Mutating a nanobody against an Actinomycetes toxin

The target, a toxin from Actinomycetes: MAIEYTESAAKHGLTQPEATHVMLNYRWKVEKFGEPRLPGLPAPDLYIGASPSGQMLEVMSYRQEPRDLVIFHVMPLRTKIRNQALDELERRSNQQ

The starting nanobody, numbered sequentially: QVQLQESGGGLVQAGGSLRLSCAASGSTLKNAIWGWYRQAPGKQREFVAISMARSIRYAGSVKGRFTISRDNAKNTVYLQMNSLEPEDTAVYYCNVLHHPDGYWGQGTQVTVSA

Predicted structure:
Amino acid sequence: MAIEYTESAAKHGLTQPEATHVMLNYRWKVEKFGEPRLPGLPAPDLYIGASPSGQMLEVMSYRQEPRDLVIFHVMPLRTKIRNQALDELERRSNQQ
Amino acid sequence: QVQLQESGGGLVQAGGSLRLSCAASGSTLKNAIWGWYRQAPGKQREFVAISMARSIRYAGSVKGRFTISRDNAKNTVYLQMNSLEPEDTAVYYCNVLHHPDGYWGQGTQVTVSA
Repeated sequence: MAIEYTESAAKHGLTQPEATHVMLNYRWKVEKFGEPRLPGLPAPDLYIGASPSGQMLEVMSYRQEPRDLVIFHVMPLRTKIRNQALDELERRSNQQ
Repeated sequence: QVQLQESGGGLVQAGGSLRLSCAASGSTLKNAIWGWYRQAPGKQREFVAISMARSIRYAGSVKGRFTISRDNAKNTVYLQMNSLEPEDTAVYYCNVLHHPDGYWGQGTQVTVSA
């Protein structure tokens, strides 16, 4: 698996190891979170969890066949994003 | 702050070729997601091609005819357009994904005559 950590992901001063820690130890994960950013892009996957220092982060990535993972967004968790993620997870649970 | 400049547009007869360039200034975009989009008069902007890490995606209507590539040393992305058709006539825009909004160029006109 090739993992890319974009300049966009790095802009808030958070590192790839912090982002990958959250992705491996997430509290919440929402695949295909929201609408695609632009036509032609997949919907991103969202991970929410604590960094190694205990700070709650939101991490967004694209997964591309067969082996690409691109982390394009990492920042401290915003209340809006947490609420959207929890609402979506509840919605998906009710549709099974 | 990143600024994008497209070039290489013009008038070409059907069956012809053009190469578009998009140069970025203001920052090095080594690990960036680059894209090409186009907009014909009266239509919504549509996806043409995206270069993401090692993955490349094309719109179905251009696959096999168009090729996206990039030169990280020159901070530039290219779109090679072959076998052009009148339906390819549009303003072509390059884009770099920079969450949440991204950076866009001003666009370059491509006109394909029958």

All structures and binding changes here are computed predictions, not laboratory measurements.

Q: What does L29→R + P100→I do to the binder?

A: Predicted affinity decreases sharply. L29 in CDR1 only grazes target E7, and P100 in CDR3 only grazes target K11. The mutant cannot be placed reliably, and such faint contacts do not explain why. The starting design remains the incumbent.

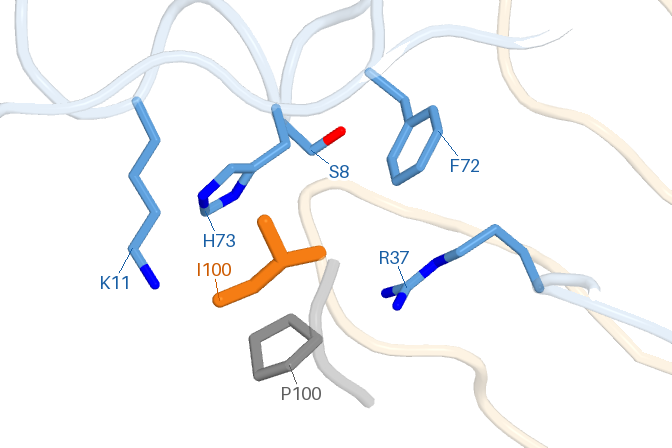
P100→I near target K11, R37 and H73, with the old side chain gray, the new one orange and target residues blue. Throughout, dashed lines are the polar contacts of just the one model drawn; the text goes by what most predictions agree on, which may be fewer bonds.

Q: How does L97→Y in CDR3 fare?

A: It ranks worse and is dropped. Leucine nestles among target R37, L41, Y62 and F72, whereas tyrosine leaves the binding mode uncertain. This largely hydrophobic site may lack room for a bulky ring with a polar tip.

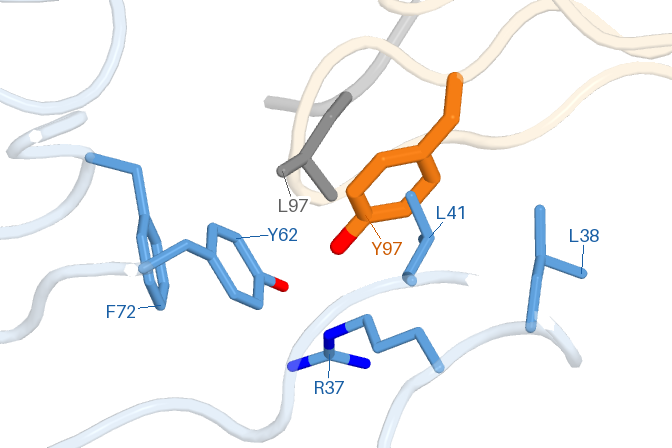
L97→Y among target R37, L41, Y62 and F72.

Q: What follows from G102→I, also in CDR3?

A: Predicted affinity increases greatly, making this the incumbent. Glycine has no lasting contact, while isoleucine lies against target R37 and L38. Covering the leucine and the arginine's nonpolar stem probably outweighs small losses elsewhere, such as binder H99's backbone hydrogen bond to target S8.

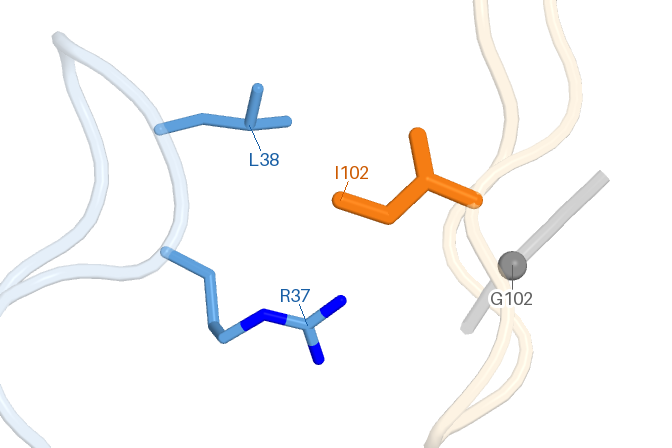
G102→I beside target R37 and L38.

Q: What about A53→G + R57→K in CDR2, with H98→F + I102→P in CDR3?

A: The mutant is expected to be a weaker binder, so the incumbent stays. G53 loosens the contact with target E4, K57 preserves a hydrogen bond to target G40's backbone, and F98 adds target K11 to its neighbors. P102 keeps target L38 but loses R37, a plausible cost, though no mutation is isolated.

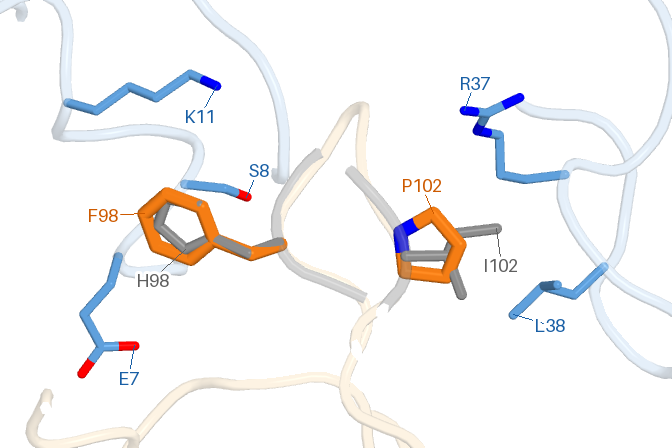
H98→F and I102→P with target E7, S8, K11, R37 and L38.

Q: How does M52→F + R54→M + H99→T + P100→E compare?

A: It ranks far worse and is discarded. In CDR2, F52 loses target Y62, and uncharged M54 forfeits a salt bridge to target E4. Small T99 gives up histidine's packing against target F72 and H73. Together these losses probably outweigh E100's new hydrogen bond to target H73.

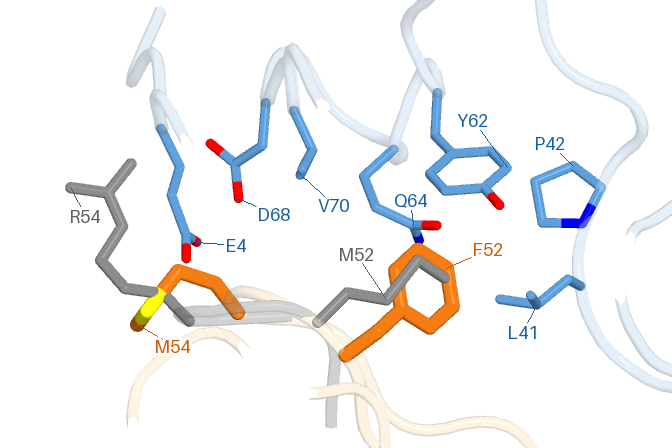
M52→F and R54→M near target E4, L41, Y62 and Q64.

Q: What is the effect of T28→S in CDR1?

A: It is predicted to be harmless but no help, and is not kept. Both residues merely brush target E7, so threonine's methyl group seems to matter little.

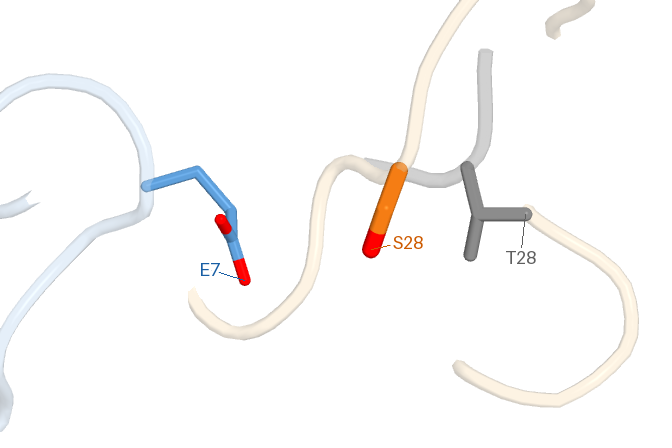
T28→S near target E7.

Q: What happens with H99→D?

A: Predicted affinity decreases, and the incumbent holds. Aspartate retains the backbone hydrogen bond to target K11 and the packing against F72 and H73. It even adds a salt bridge to target R37 and a hydrogen bond to H73, so the contacts leave the decline unexplained.

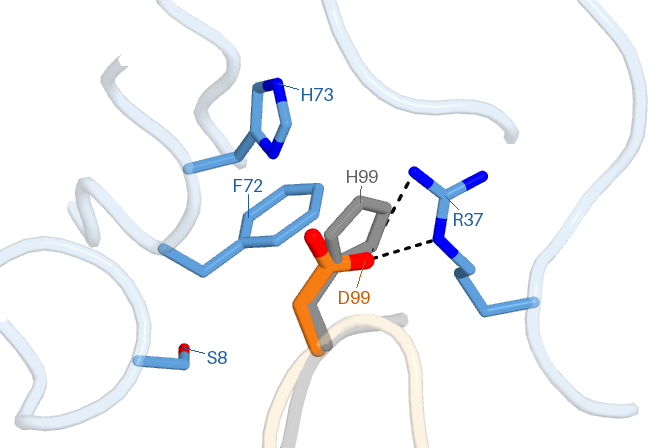
H99→D with target S8, R37, F72 and H73.

Q: Where does L29→Q + N31→S + S55→L + L97→N rank?

A: It ranks worse and is set aside. In CDR1, Q29 skims target E7 and S31 gains a hydrogen bond to target E4. L55 in CDR2 spreads from target Q64 onto D68 and V70. Like the incumbent's leucine, N97 touches target L41 and Y62 only lightly, but its polar amide may suit them less. The individual effects cannot be separated here.

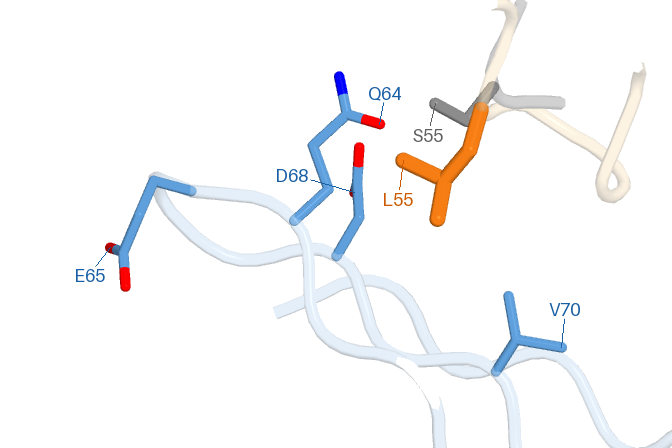
S55→L beside target Q64, D68 and V70.

Q: What comes of K30→R in CDR1, with H99→S + P100→L + I102→P?

A: The set is predicted to be harmful and is not adopted. R30 forms a backbone hydrogen bond with target E7, and L100 reaches target R37, M60 and H73. However, S99 loses target F72 while hydrogen-bonding to H73, and P102 again lets go of target R37. Either loss could contribute.

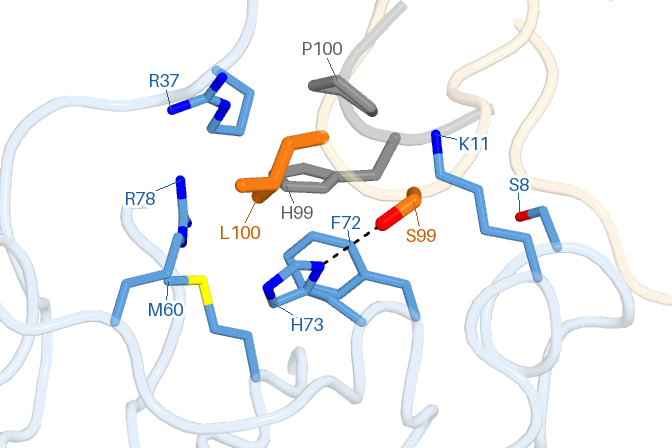
H99→S and P100→L near target R37, M60, F72 and H73.

Q: How does the binder respond to L29→F + A53→K?

A: Predicted affinity decreases steeply, leaving the incumbent in place. Position 29 has no stable contact before or after. A53 rests against target E4, but lysine, despite its complementary charge, only grazes target Q64. The binder shifts, and its M52 loses target L41 and Y62. The long lysine may fit poorly, though F29 could also disturb CDR1.

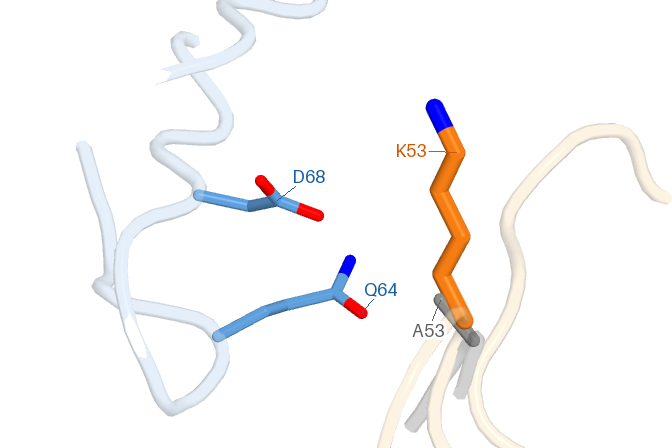
A53→K near target Q64 and D68, with the old binder laid onto the new pose.

Q: What does K30→Y + N31→H + A53→Q + R57→I do?

A: A weaker binder is expected, and nothing carries forward. Y30 loses a faint contact with target E7, H31 moves from target T6 to E4, and Q53 stays against E4. I57 meets target Q64 but cannot make arginine's hydrogen bond to G40's backbone, one possible cost among several.

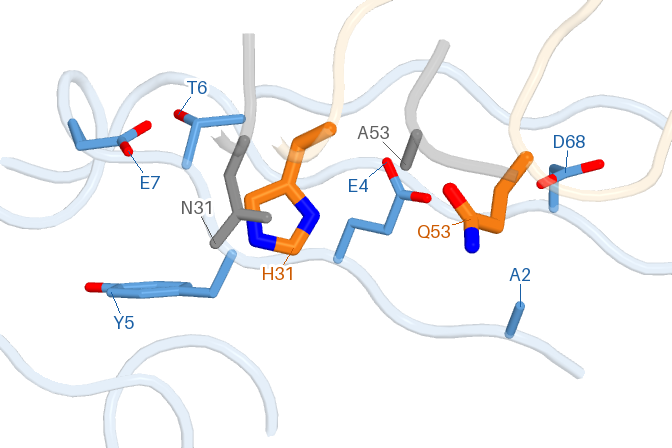
N31→H and A53→Q near target E4, T6 and E7.

Q: What does S55→L do alone?

A: Predicted affinity is essentially unchanged, so serine stays. Leucine again extends from target Q64 to D68 and V70, but covering this partly polar patch apparently earns little. The earlier set containing it probably suffered from its other mutations.

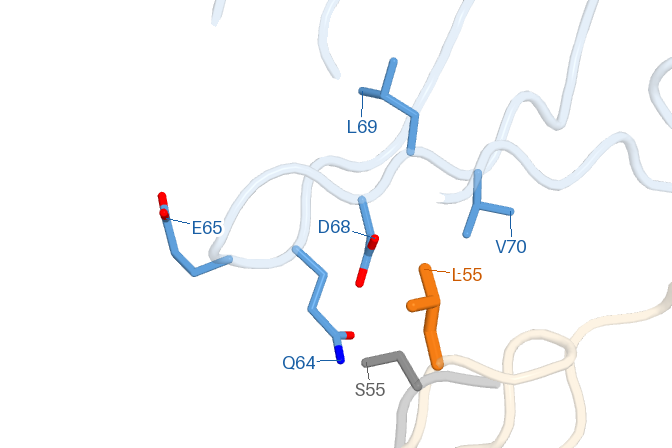
S55→L with target Q64, E65, D68 and V70.

Q: How does A32→E + A53→G + H98→Y + H99→D fare?

A: It is expected to be a stronger binder and becomes the incumbent. In CDR1, A32 has no steady partner, whereas glutamate lies against target T6 and E7 and hydrogen-bonds to the backbone of E7 and S8. That may anchor it at the start of a target helix, where backbone NH groups often welcome a carboxylate. Y98 adds target K11, G53 eases away from target E4, and D99 again pairs with target R37 and H73. Since H99→D alone ranks worse, the gain probably comes from its companions or from their combination with it.

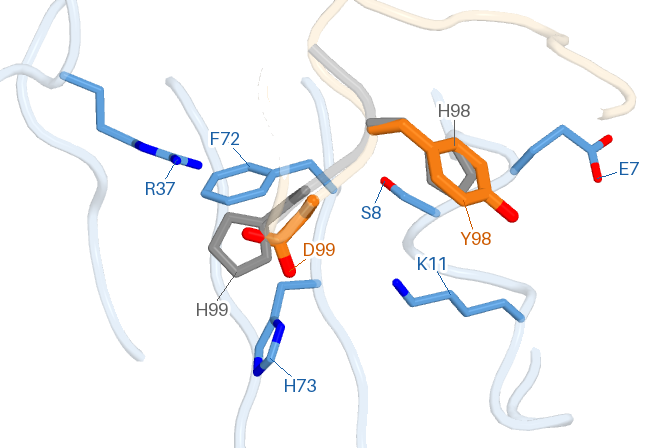
H99→D and H98→Y with target E7, S8, K11, R37 and H73.

Q: What follows from N31→E + R57→H + L97→F + P100→T?

A: The design ranks far worse and is dropped. In the incumbent, N31, R57 and P100 hydrogen-bond to the target backbone at Y5, G40 and R37 respectively, and L97 touches target L41. The mutant has no dependable placement. F97 echoes the trouble with Y97, suggesting that rings fit badly there, but the other mutations may share responsibility.

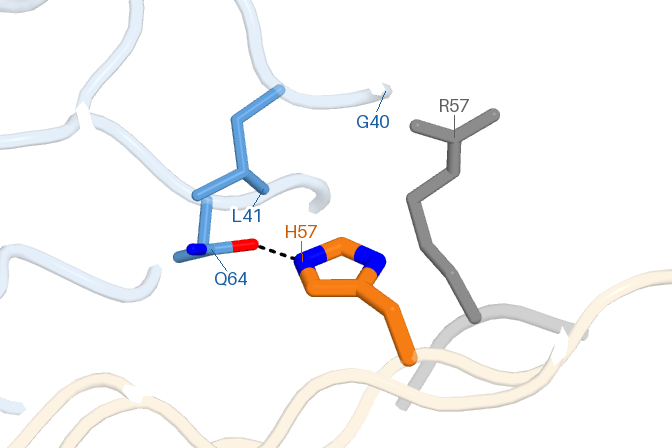
R57→H near target G40, L41 and Q64.

Q: What about M52→I + P100→L?

A: The pair is predicted to be helpful and is carried forward. The shorter I52 keeps target Y62 and Q64 while releasing L41, P42 and V70. L100 retains the backbone hydrogen bond to target R37 and adds packing against H73, while binder L97 trades target L41 for F72. A snugger CDR3 may explain the gain, but neither mutation is isolated, and L100 also appears in an earlier set that ranks worse.

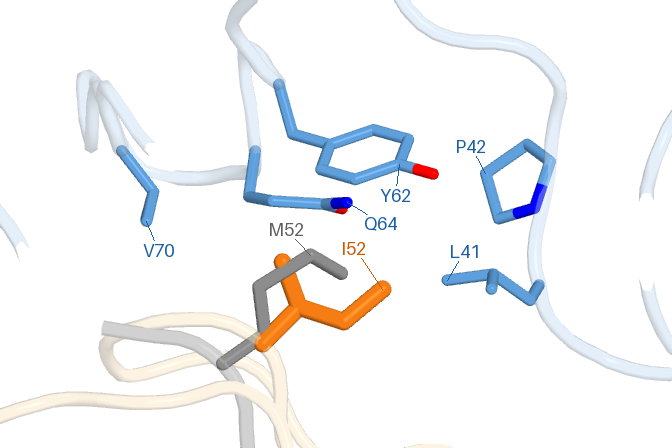
M52→I among target L41, P42, Y62, Q64 and V70.

Q: What is the effect of R57→K?

A: It ranks about the same, so arginine stays. The hydrogen bond to target G40's backbone fades to a light touch, suggesting that this bond is not essential, at least when the positive charge remains.

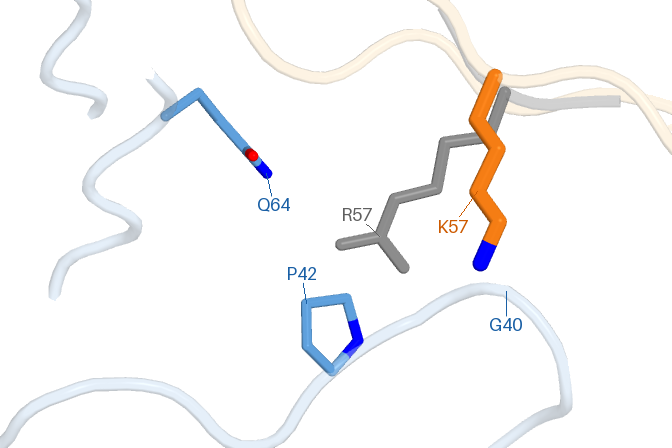
R57→K near target G40, P42 and Q64.

The best design overall carries A32→E + M52→I + A53→G + H98→Y + H99→D + P100→L + G102→I. It ranks far better than the start, and its interface is predicted with confidence.

Its sequence: QVQLQESGGGLVQAGGSLRLSCAASGSTLKNEIWGWYRQAPGKQREFVAISIGRSIRYAGSVKGRFTISRDNAKNTVYLQMNSLEPEDTAVYYCNVLYDLDIYWGQGTQVTVSA

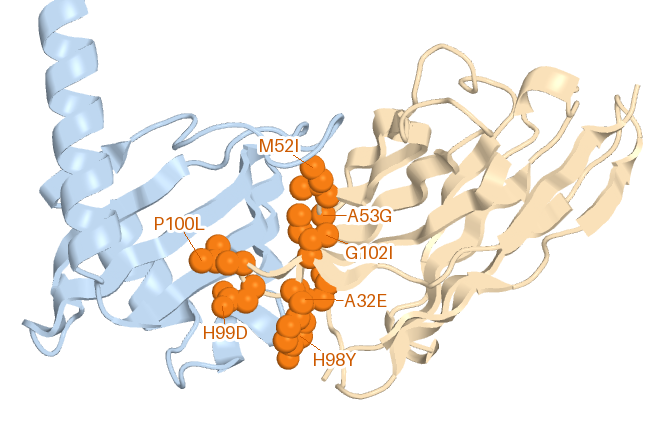
The final complex, with the target pale blue, the binder pale orange and side chains that differ from the start as orange spheres.

Against this target, the predictions most clearly favor a hydrophobic side chain, isoleucine, at binder position 102, covering target R37 and L38. Binder framework aromatics Y37, F47 and W104 line the same target loop from L38 to G40. Aliphatic binder residues I33, I50, I52 and L97 cover target L41, Y62 and F72.

Along the target's T6 to K11 stretch, the predictions favor hydrogen-bonding binder residues E32 and D99 with aromatic Y98, while hydrophobic L100 meets target H73. These are supported only in combination. Binder positions 28, 55 and 57 tolerate the single swaps tried.

The predictions argue against tyrosine at binder position 97 and against introducing D99 alone. Less certainly, because they come with other mutations, they disfavor phenylalanine or asparagine at 97, proline at 102, long side chains at 53 and replacing L29.